The target was the Holliday junction resolvase RuvC from the Terrabacteria group: MILAIDPGNKESAFVVVENDLDKVLKKGKVSNDELMDIIRNLPRHDIDHIAIEMIASYGMAVGATVFDTCVWIGQFKLMCQTIFDKDPTLIYRKDEKMCLCHSMRAKDSNIRQALIDRFGGVGTKKDPGYFYGFKKDIWSAMAVAVAFHDLYLAKDQFGLI

The starting design was a 74-residue minibinder: SSIEELEKEYIERHKAILRDIFNRVADEAAKIIKNNPDKFPADPEKEREKVKKKGFKKRDKHIKELEEEFARRR

The predicted pose of the binder on its target:
Amino acid sequence: MILAIDPGNKESAFVVVENDLDKVLKKGKVSNDELMDIIRNLPRHDIDHIAIEMIASYGMAVGATVFDTCVWIGQFKLMCQTIFDKDPTLIYRKDEKMCLCHSMRAKDSNIRQALIDRFGGVGTKKDPGYFYGFKKDIWSAMAVAVAFHDLYLAKDQFGLI
Amino acid sequence: SSIEELEKEYIERHKAILRDIFNRVADEAAKIIKNNPDKFPADPEKEREKVKKKGFKKRDKHIKELEEEFARRR
């Protein structure tokens, strides 16, 4: 399974998905302390990959919120190394945009639409889709997972062609 | 070599400095663990605040050095 995290300064979004992206197994947006507890209780042997979005300055103001997020990225990284004995892969937002939308100008709505086009939509309670129950920042965590998969798992073994 | 080229260089170096600082803050914070049963700091929130304050100091120092360098080159 892939654990993917979109970190925030107080709350973070996450998804747990199958390696082939067939199914979303777990999702949420929770406090950073709660996410630490979730990571601790995930099946140690079933998490094959961890992807965490790394924050960068692309013209935004750099203040306490940005540094708080950097601190939490470090804490999630160490927890994942401790629990799963694996180094998380850091994914940058620009790479997500290029991977999913083929444009560094892509916005959150473009990324969400690219995910819907690929996997299907949210659906309804009576007829749930692939992304049933997805809200706002959970879409960002899914983008991290899919970008990780496409960049590191789906690469053709003949990528020298 | 124009003023536009100098401004582009400043912007790229500013981005590189911040990217390095963000990675160093995350790496230092990776030494703090709240919920690991085997490694437990006495006050994890206090340790997180110390790492954040170091990040501010590094930002202020390195950005000031960059500004002083480019003020001389103008």

The site combined a target loop, M54 to V62, with a helical face bearing F67, C70, V71, G74 and L78. The binder's first helix ran along both, while its second met the target around F67, D68 and V71. All structures and binding outcomes here came from computational prediction, and none was measured experimentally. Mutations were always in the binder, and each mutant was built on the current lead, the best design so far.

F22W/R48L altered both helices. Binder F22 had nestled among target I55, A56, S57, V62, V66, F67 and C70, while R48 lay against target V71 and W72 and hydrogen-bonded to Q75. Next to the starting design, the mutant was predicted to bind far worse. It could not be placed reliably on the target. Tryptophan may have been too bulky, or leucine too short and nonpolar to replace arginine.

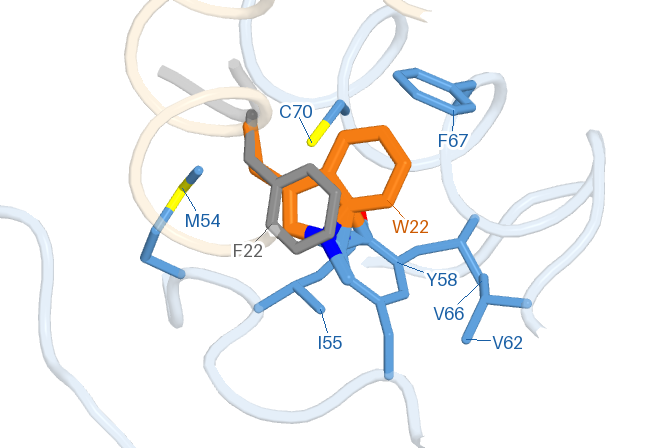
F22W near target I55, V62 and F67, with the old side chain gray, the new one orange and target residues blue. The close-ups each come from a single predicted structure, whose polar contacts are dashed; the text counts only contacts that most of the models share.

A29M/G55M enlarged two small residues: A29 had rested on target V71, and G55 had grazed target F67. Compared with the current lead, it produced much looser predicted binding. No dependable pose emerged, perhaps because the helices lay too close to the target to fit methionines.

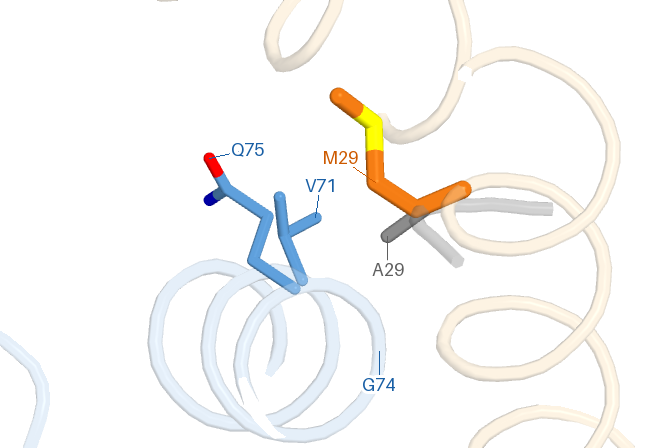
A29M beside target V71, G74 and Q75.

L18F/G55Y put rings at first-helix L18, which had touched target S57, and second-helix G55, near target F67. Modeling suggested that this greatly loosened binding. The binder's placement was uncertain, so crowding was only a possible cause.

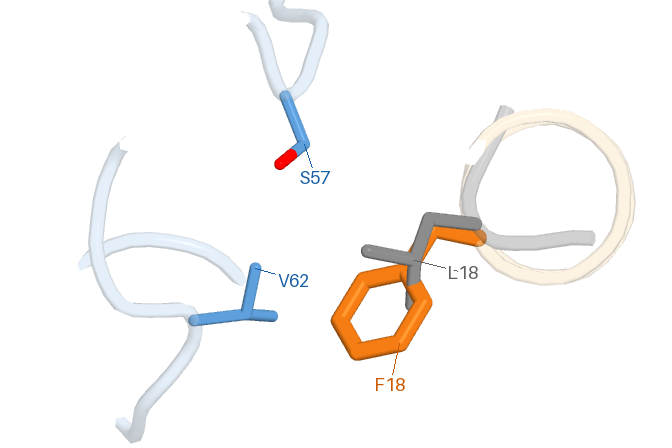
L18F laid onto the earlier design's pose, with target S57 and V62.

A26H/N35F changed first-helix A26, which had brushed target M54, C70, I73 and G74, and loop residue N35, which had no steady contact. It made predicted binding much weaker. No trustworthy complex resulted, and the histidine may have fitted poorly against the target helix.

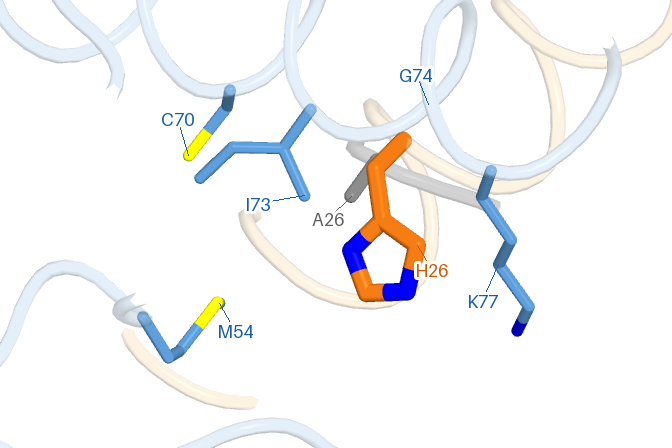
A26H among target M54, C70, I73 and G74.

A26Y/N36H replaced the same alanine, along with a loop asparagine that had no regular partner. Next to the current lead, the mutant was predicted to bind worse. Y26 packed against target M54, C70, I73 and G74, while H36 stayed free. However, the binder shifted and lost packing at target A56 and Y92, as well as between its own A30 and target G74. The ring seemed to gain contacts at its neighbors' expense.

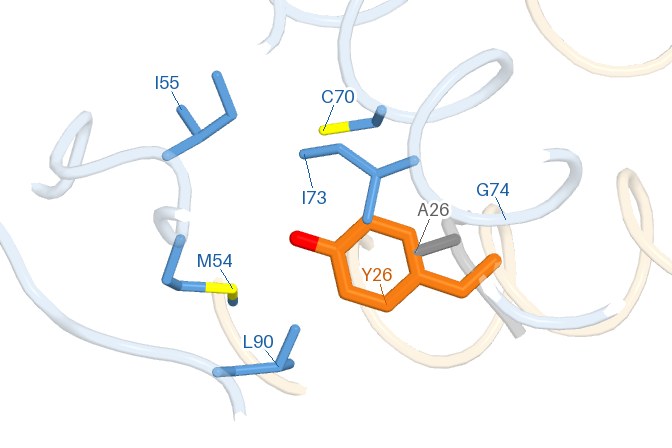
A26Y with target M54, C70, I73 and G74.

F56Y/R74Q added a hydroxyl to second-helix F56, which had covered target G63, A64 and F67, and replaced the noncontacting terminal arginine. The pair produced looser predicted binding than the current lead. Y56 hydrogen-bonded to the backbone of target A64 and kept F67 but lost G63, and Q74 made no lasting contact. The new bond may not have repaid the cost of stripping water from the hydroxyl.

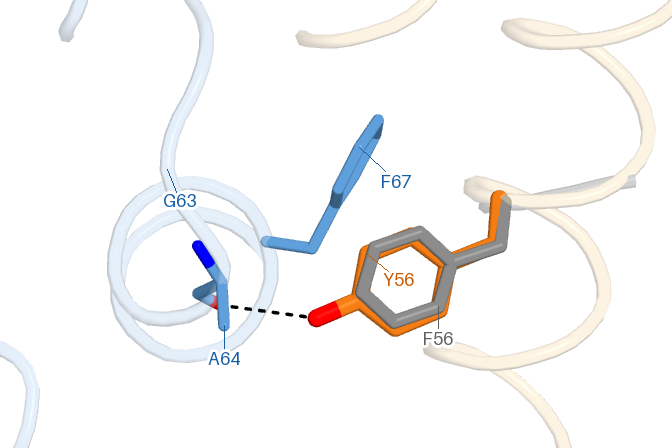
F56Y beside target G63, A64 and F67.

R19E/N23H changed adjacent turns of the first helix. R19 had leaned on target Y92, near the similarly positive K94, and N23 had skimmed target M54, L90 and Y92. The modeled complex suggested that the pair tightened binding, and it became the current lead. H23 packed against target M54 and hydrogen-bonded to Y92, E19 had no steady partner, and binder K52 gained contact with target A64. The histidine's contacts, relief of charge repulsion, or both could have helped.

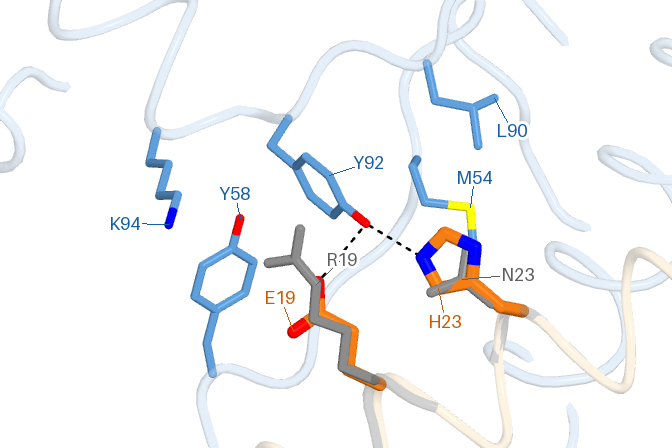
R19E/N23H near target M54, Y92 and K94.

I21V/F40M shortened first-helix I21, which had sat on target F67, and replaced loop residue F40, marginally in contact with target R40. Predicted binding was essentially no different, so neither mutation was kept. V21 still reached target F67, M40 had no stable contact, and binder V25 and I33 gained packing on target V71 and Q75, respectively. Valine apparently preserved the hydrophobic contact well enough.

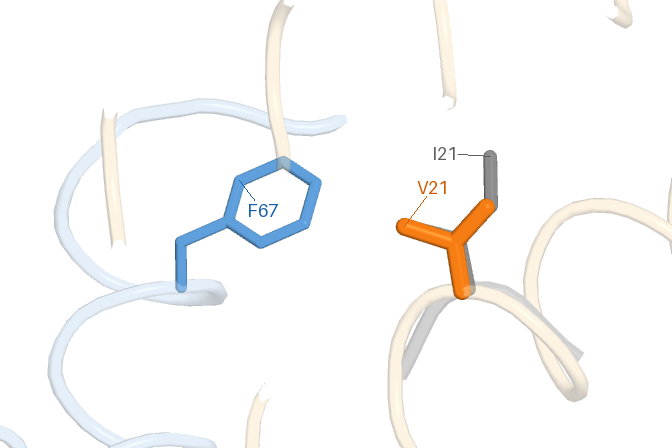
I21V beside target F67.

H14F/E19S changed first-helix H14, which had lain against target M60, and the unpartnered E19. Next to the current lead, the mutant bound worse in the prediction. F14 met target G59 instead of M60, and S19 remained free. The target loop may have suited a polar ring better, though losing the negative charge could also have mattered.

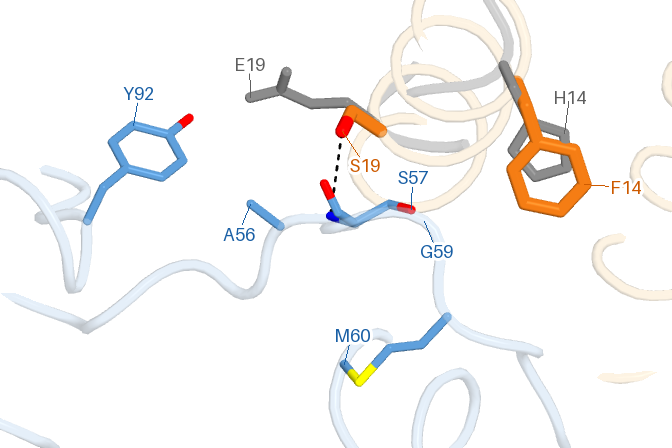
H14F/E19S with target S57, G59, M60 and Y92.

L18D/F22Y made two first-helix residues more polar. L18 had touched target S57 and V62, and F22 had filled the patch between the target's loop and helix. The pair produced tighter predicted binding and joined R19E/N23H in the current lead. D18 hydrogen-bonded to target S57, and Y22 kept target I55, S57, V66, F67 and C70. Binder H14 gained a hydrogen bond to the backbone of target G59, and binder K15 settled on target S57 and Y58, although the second helix lost contacts with target V62 and G63. A better polar match to the loop plausibly outweighed the losses, but neither mutation was tested alone.

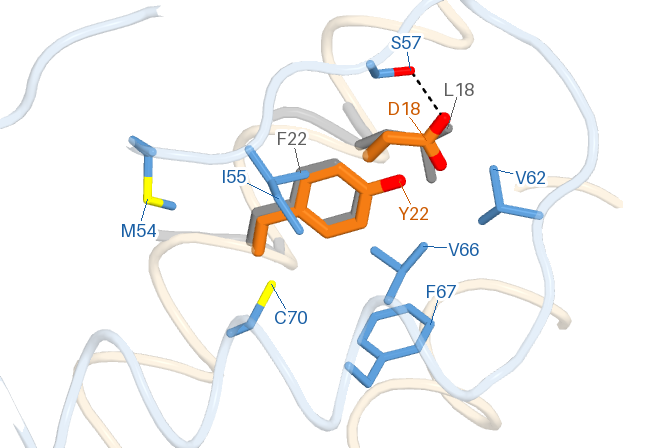
L18D/F22Y among target I55, S57, V66, F67 and C70.

Y22V/K34M removed that broadly packed ring and changed a loop lysine that had just reached target L78. Modeling suggested that binding loosened sharply versus the current lead. No reliable pose was found, possibly because valine left the hydrophobic patch underfilled.

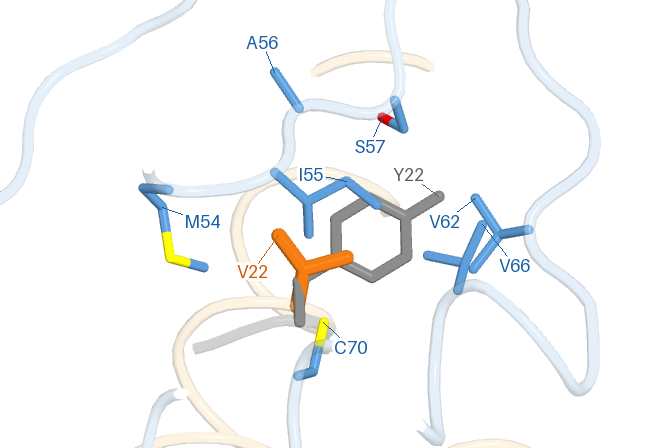
Y22V near target I55, S57, V66 and C70.

I11Y/H14L altered the early first helix. I11 had brushed target Y58 and G59, while H14 touched target M60 and hydrogen-bonded to the G59 backbone. The pair made predicted binding weaker. Neither new residue held a steady contact, and packing that binder E19 had by then formed with target S57 disappeared. Leucine's side chain cannot hydrogen-bond, which probably contributed.

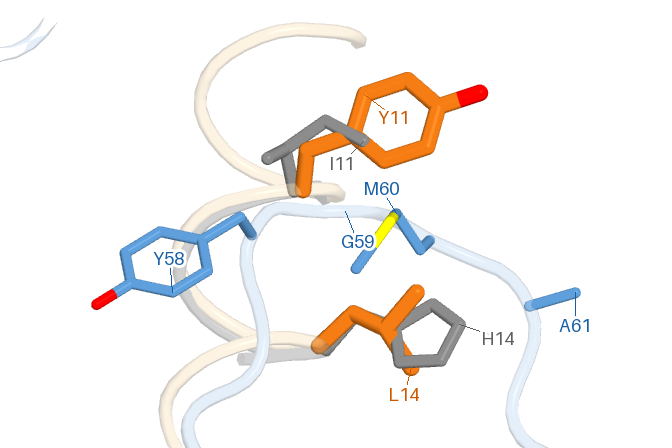
I11Y/H14L beside target Y58, G59 and M60.

V25Y/R48M changed V25, seated on target F67, C70 and V71, and R48, which had spanned target V71, W72 and Q75. Next to the current lead, the mutant was expected to bind far worse. Its position was unresolved. Tyrosine may have crowded the target helix, and methionine could not reproduce arginine's hydrogen bond to target Q75.

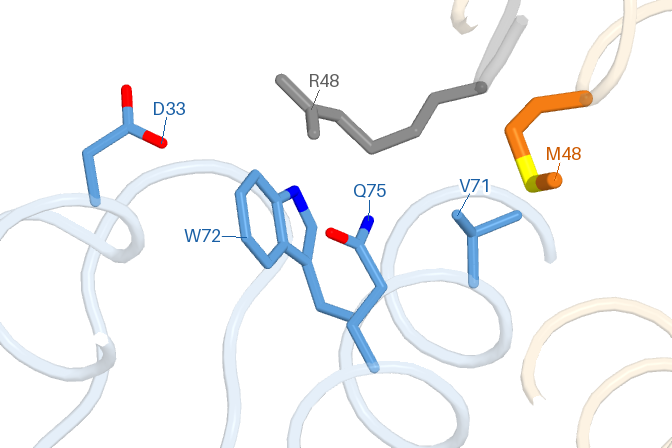
R48M with target V71, W72 and Q75.

K15V/V51N replaced first-helix K15, which had lain along target S57 and Y58, and second-helix V51, against target V71. It produced much looser predicted binding than the current lead. Without a credible pose, the plausible explanations were lost reach toward the loop and a polar amide facing a nonpolar surface.

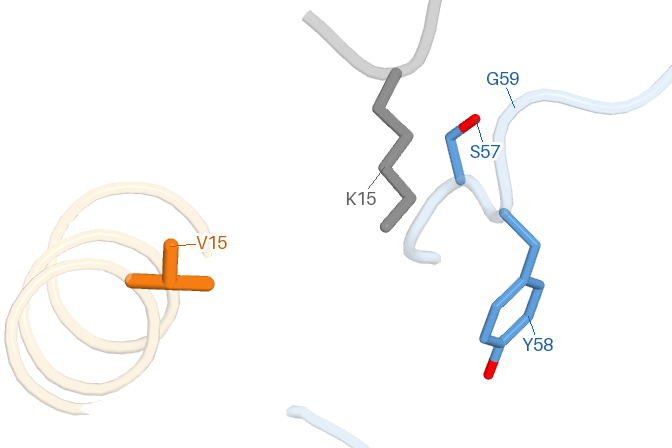
K15V laid onto the earlier design's pose, with target S57, Y58 and G59.

D18A/A26T changed the aspartate bonded to target S57 and the alanine grazing target C70 and G74. The modeled complex suggested that this greatly loosened binding. T26 hydrogen-bonded to the backbone of target C70 and touched I73, but A18 scarcely reached the loop, and binder H14 lost its hold on target G59. Weaker anchoring to the loop was a likely cause, though threonine's extra bulk may have contributed.

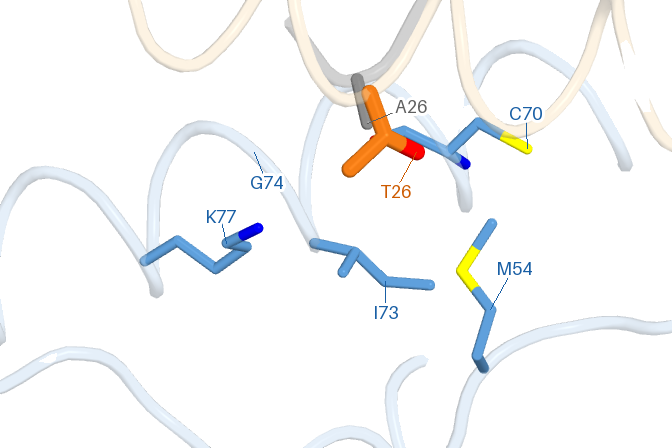
A26T among target C70, I73 and G74.

I32N/G55L altered two light contacts, first-helix I32 with target Q75 and second-helix G55 with target F67. It made predicted binding far weaker. The binder had no well-defined placement, as with every enlargement of G55. That suggested limited room there, although each such mutant carried a second mutation.

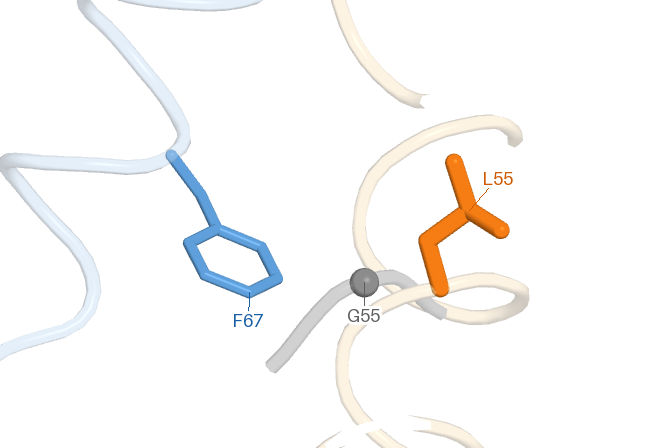
G55L beside target F67.

Y22R/A29L replaced the ring lying among target I55, V66, F67 and C70, and the alanine on target V71. Next to the current lead, the mutant was predicted to bind far worse. No convincing arrangement emerged. Burying a charge in a hydrophobic patch, or overfilling the alanine's space, could have been responsible.

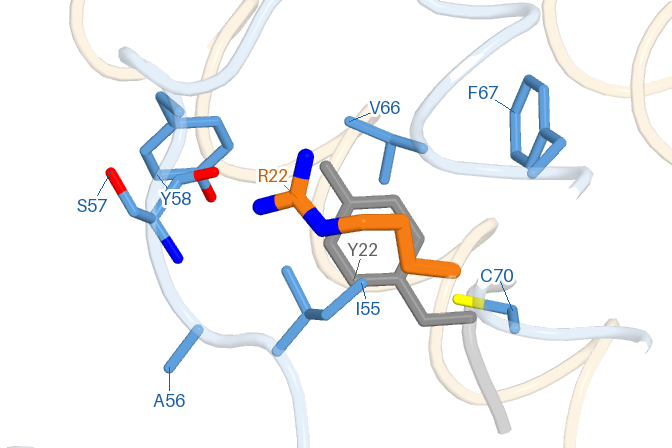
Y22R near target I55, V66, F67 and C70.

F40L/R74Q changed the loop phenylalanine that had grazed target R40, and the terminal arginine, which had no steady partner. It produced tighter predicted binding than the current lead, and both mutations were kept. Neither new residue touched the target consistently, so the contacts did not explain the gain.

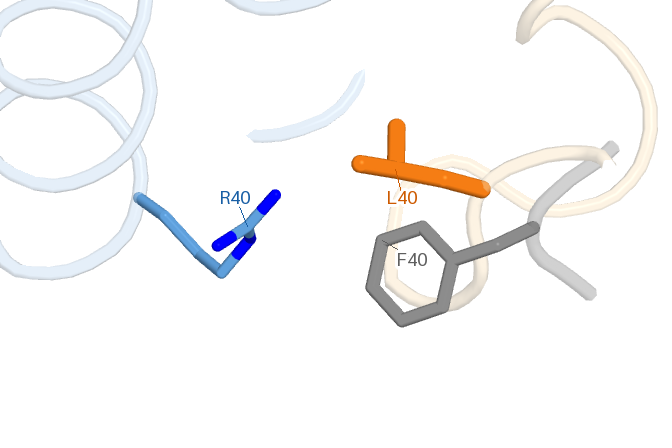
F40L with target R40.

The best design overall carried L18D/R19E/F22Y/N23H/F40L/R74Q, had a confidently modeled interface, and was predicted to bind far better than the start: SSIEELEKEYIERHKAIDEDIYHRVADEAAKIIKNNPDKLPADPEKEREKVKKKGFKKRDKHIKELEEEFARRQ

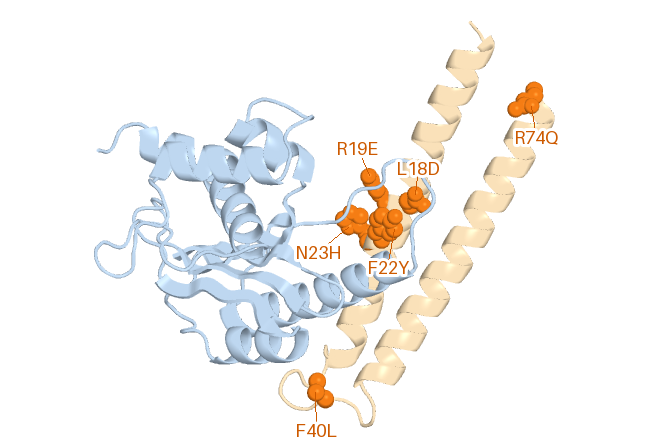
The final complex, with the target pale blue, the binder pale orange and side chains that differ from the start as orange spheres.

Because the mutations came in pairs, preferences at single positions remained inferences. Toward the target loop, the predictions favored polar binder residues: H14 at target G59 and M60, K15 along target S57 and Y58, and D18 and E19 hydrogen-bonding to target S57. Nearby, they favored a phenylalanine-sized ring, Y22, between loop and helix, and H23 bridging target M54 and Y92.

Over target F67 and V71, they favored nonpolar side chains at binder positions 21, 25, 51 and 56, flanked by R48 against target W72 and Q75 and by K52 in a salt bridge with target D68. They disfavored mutants that enlarged binder A26, A29 or G55, put tryptophan, valine or arginine at position 22, or traded H14, K15, D18 or R48 for nonpolar residues.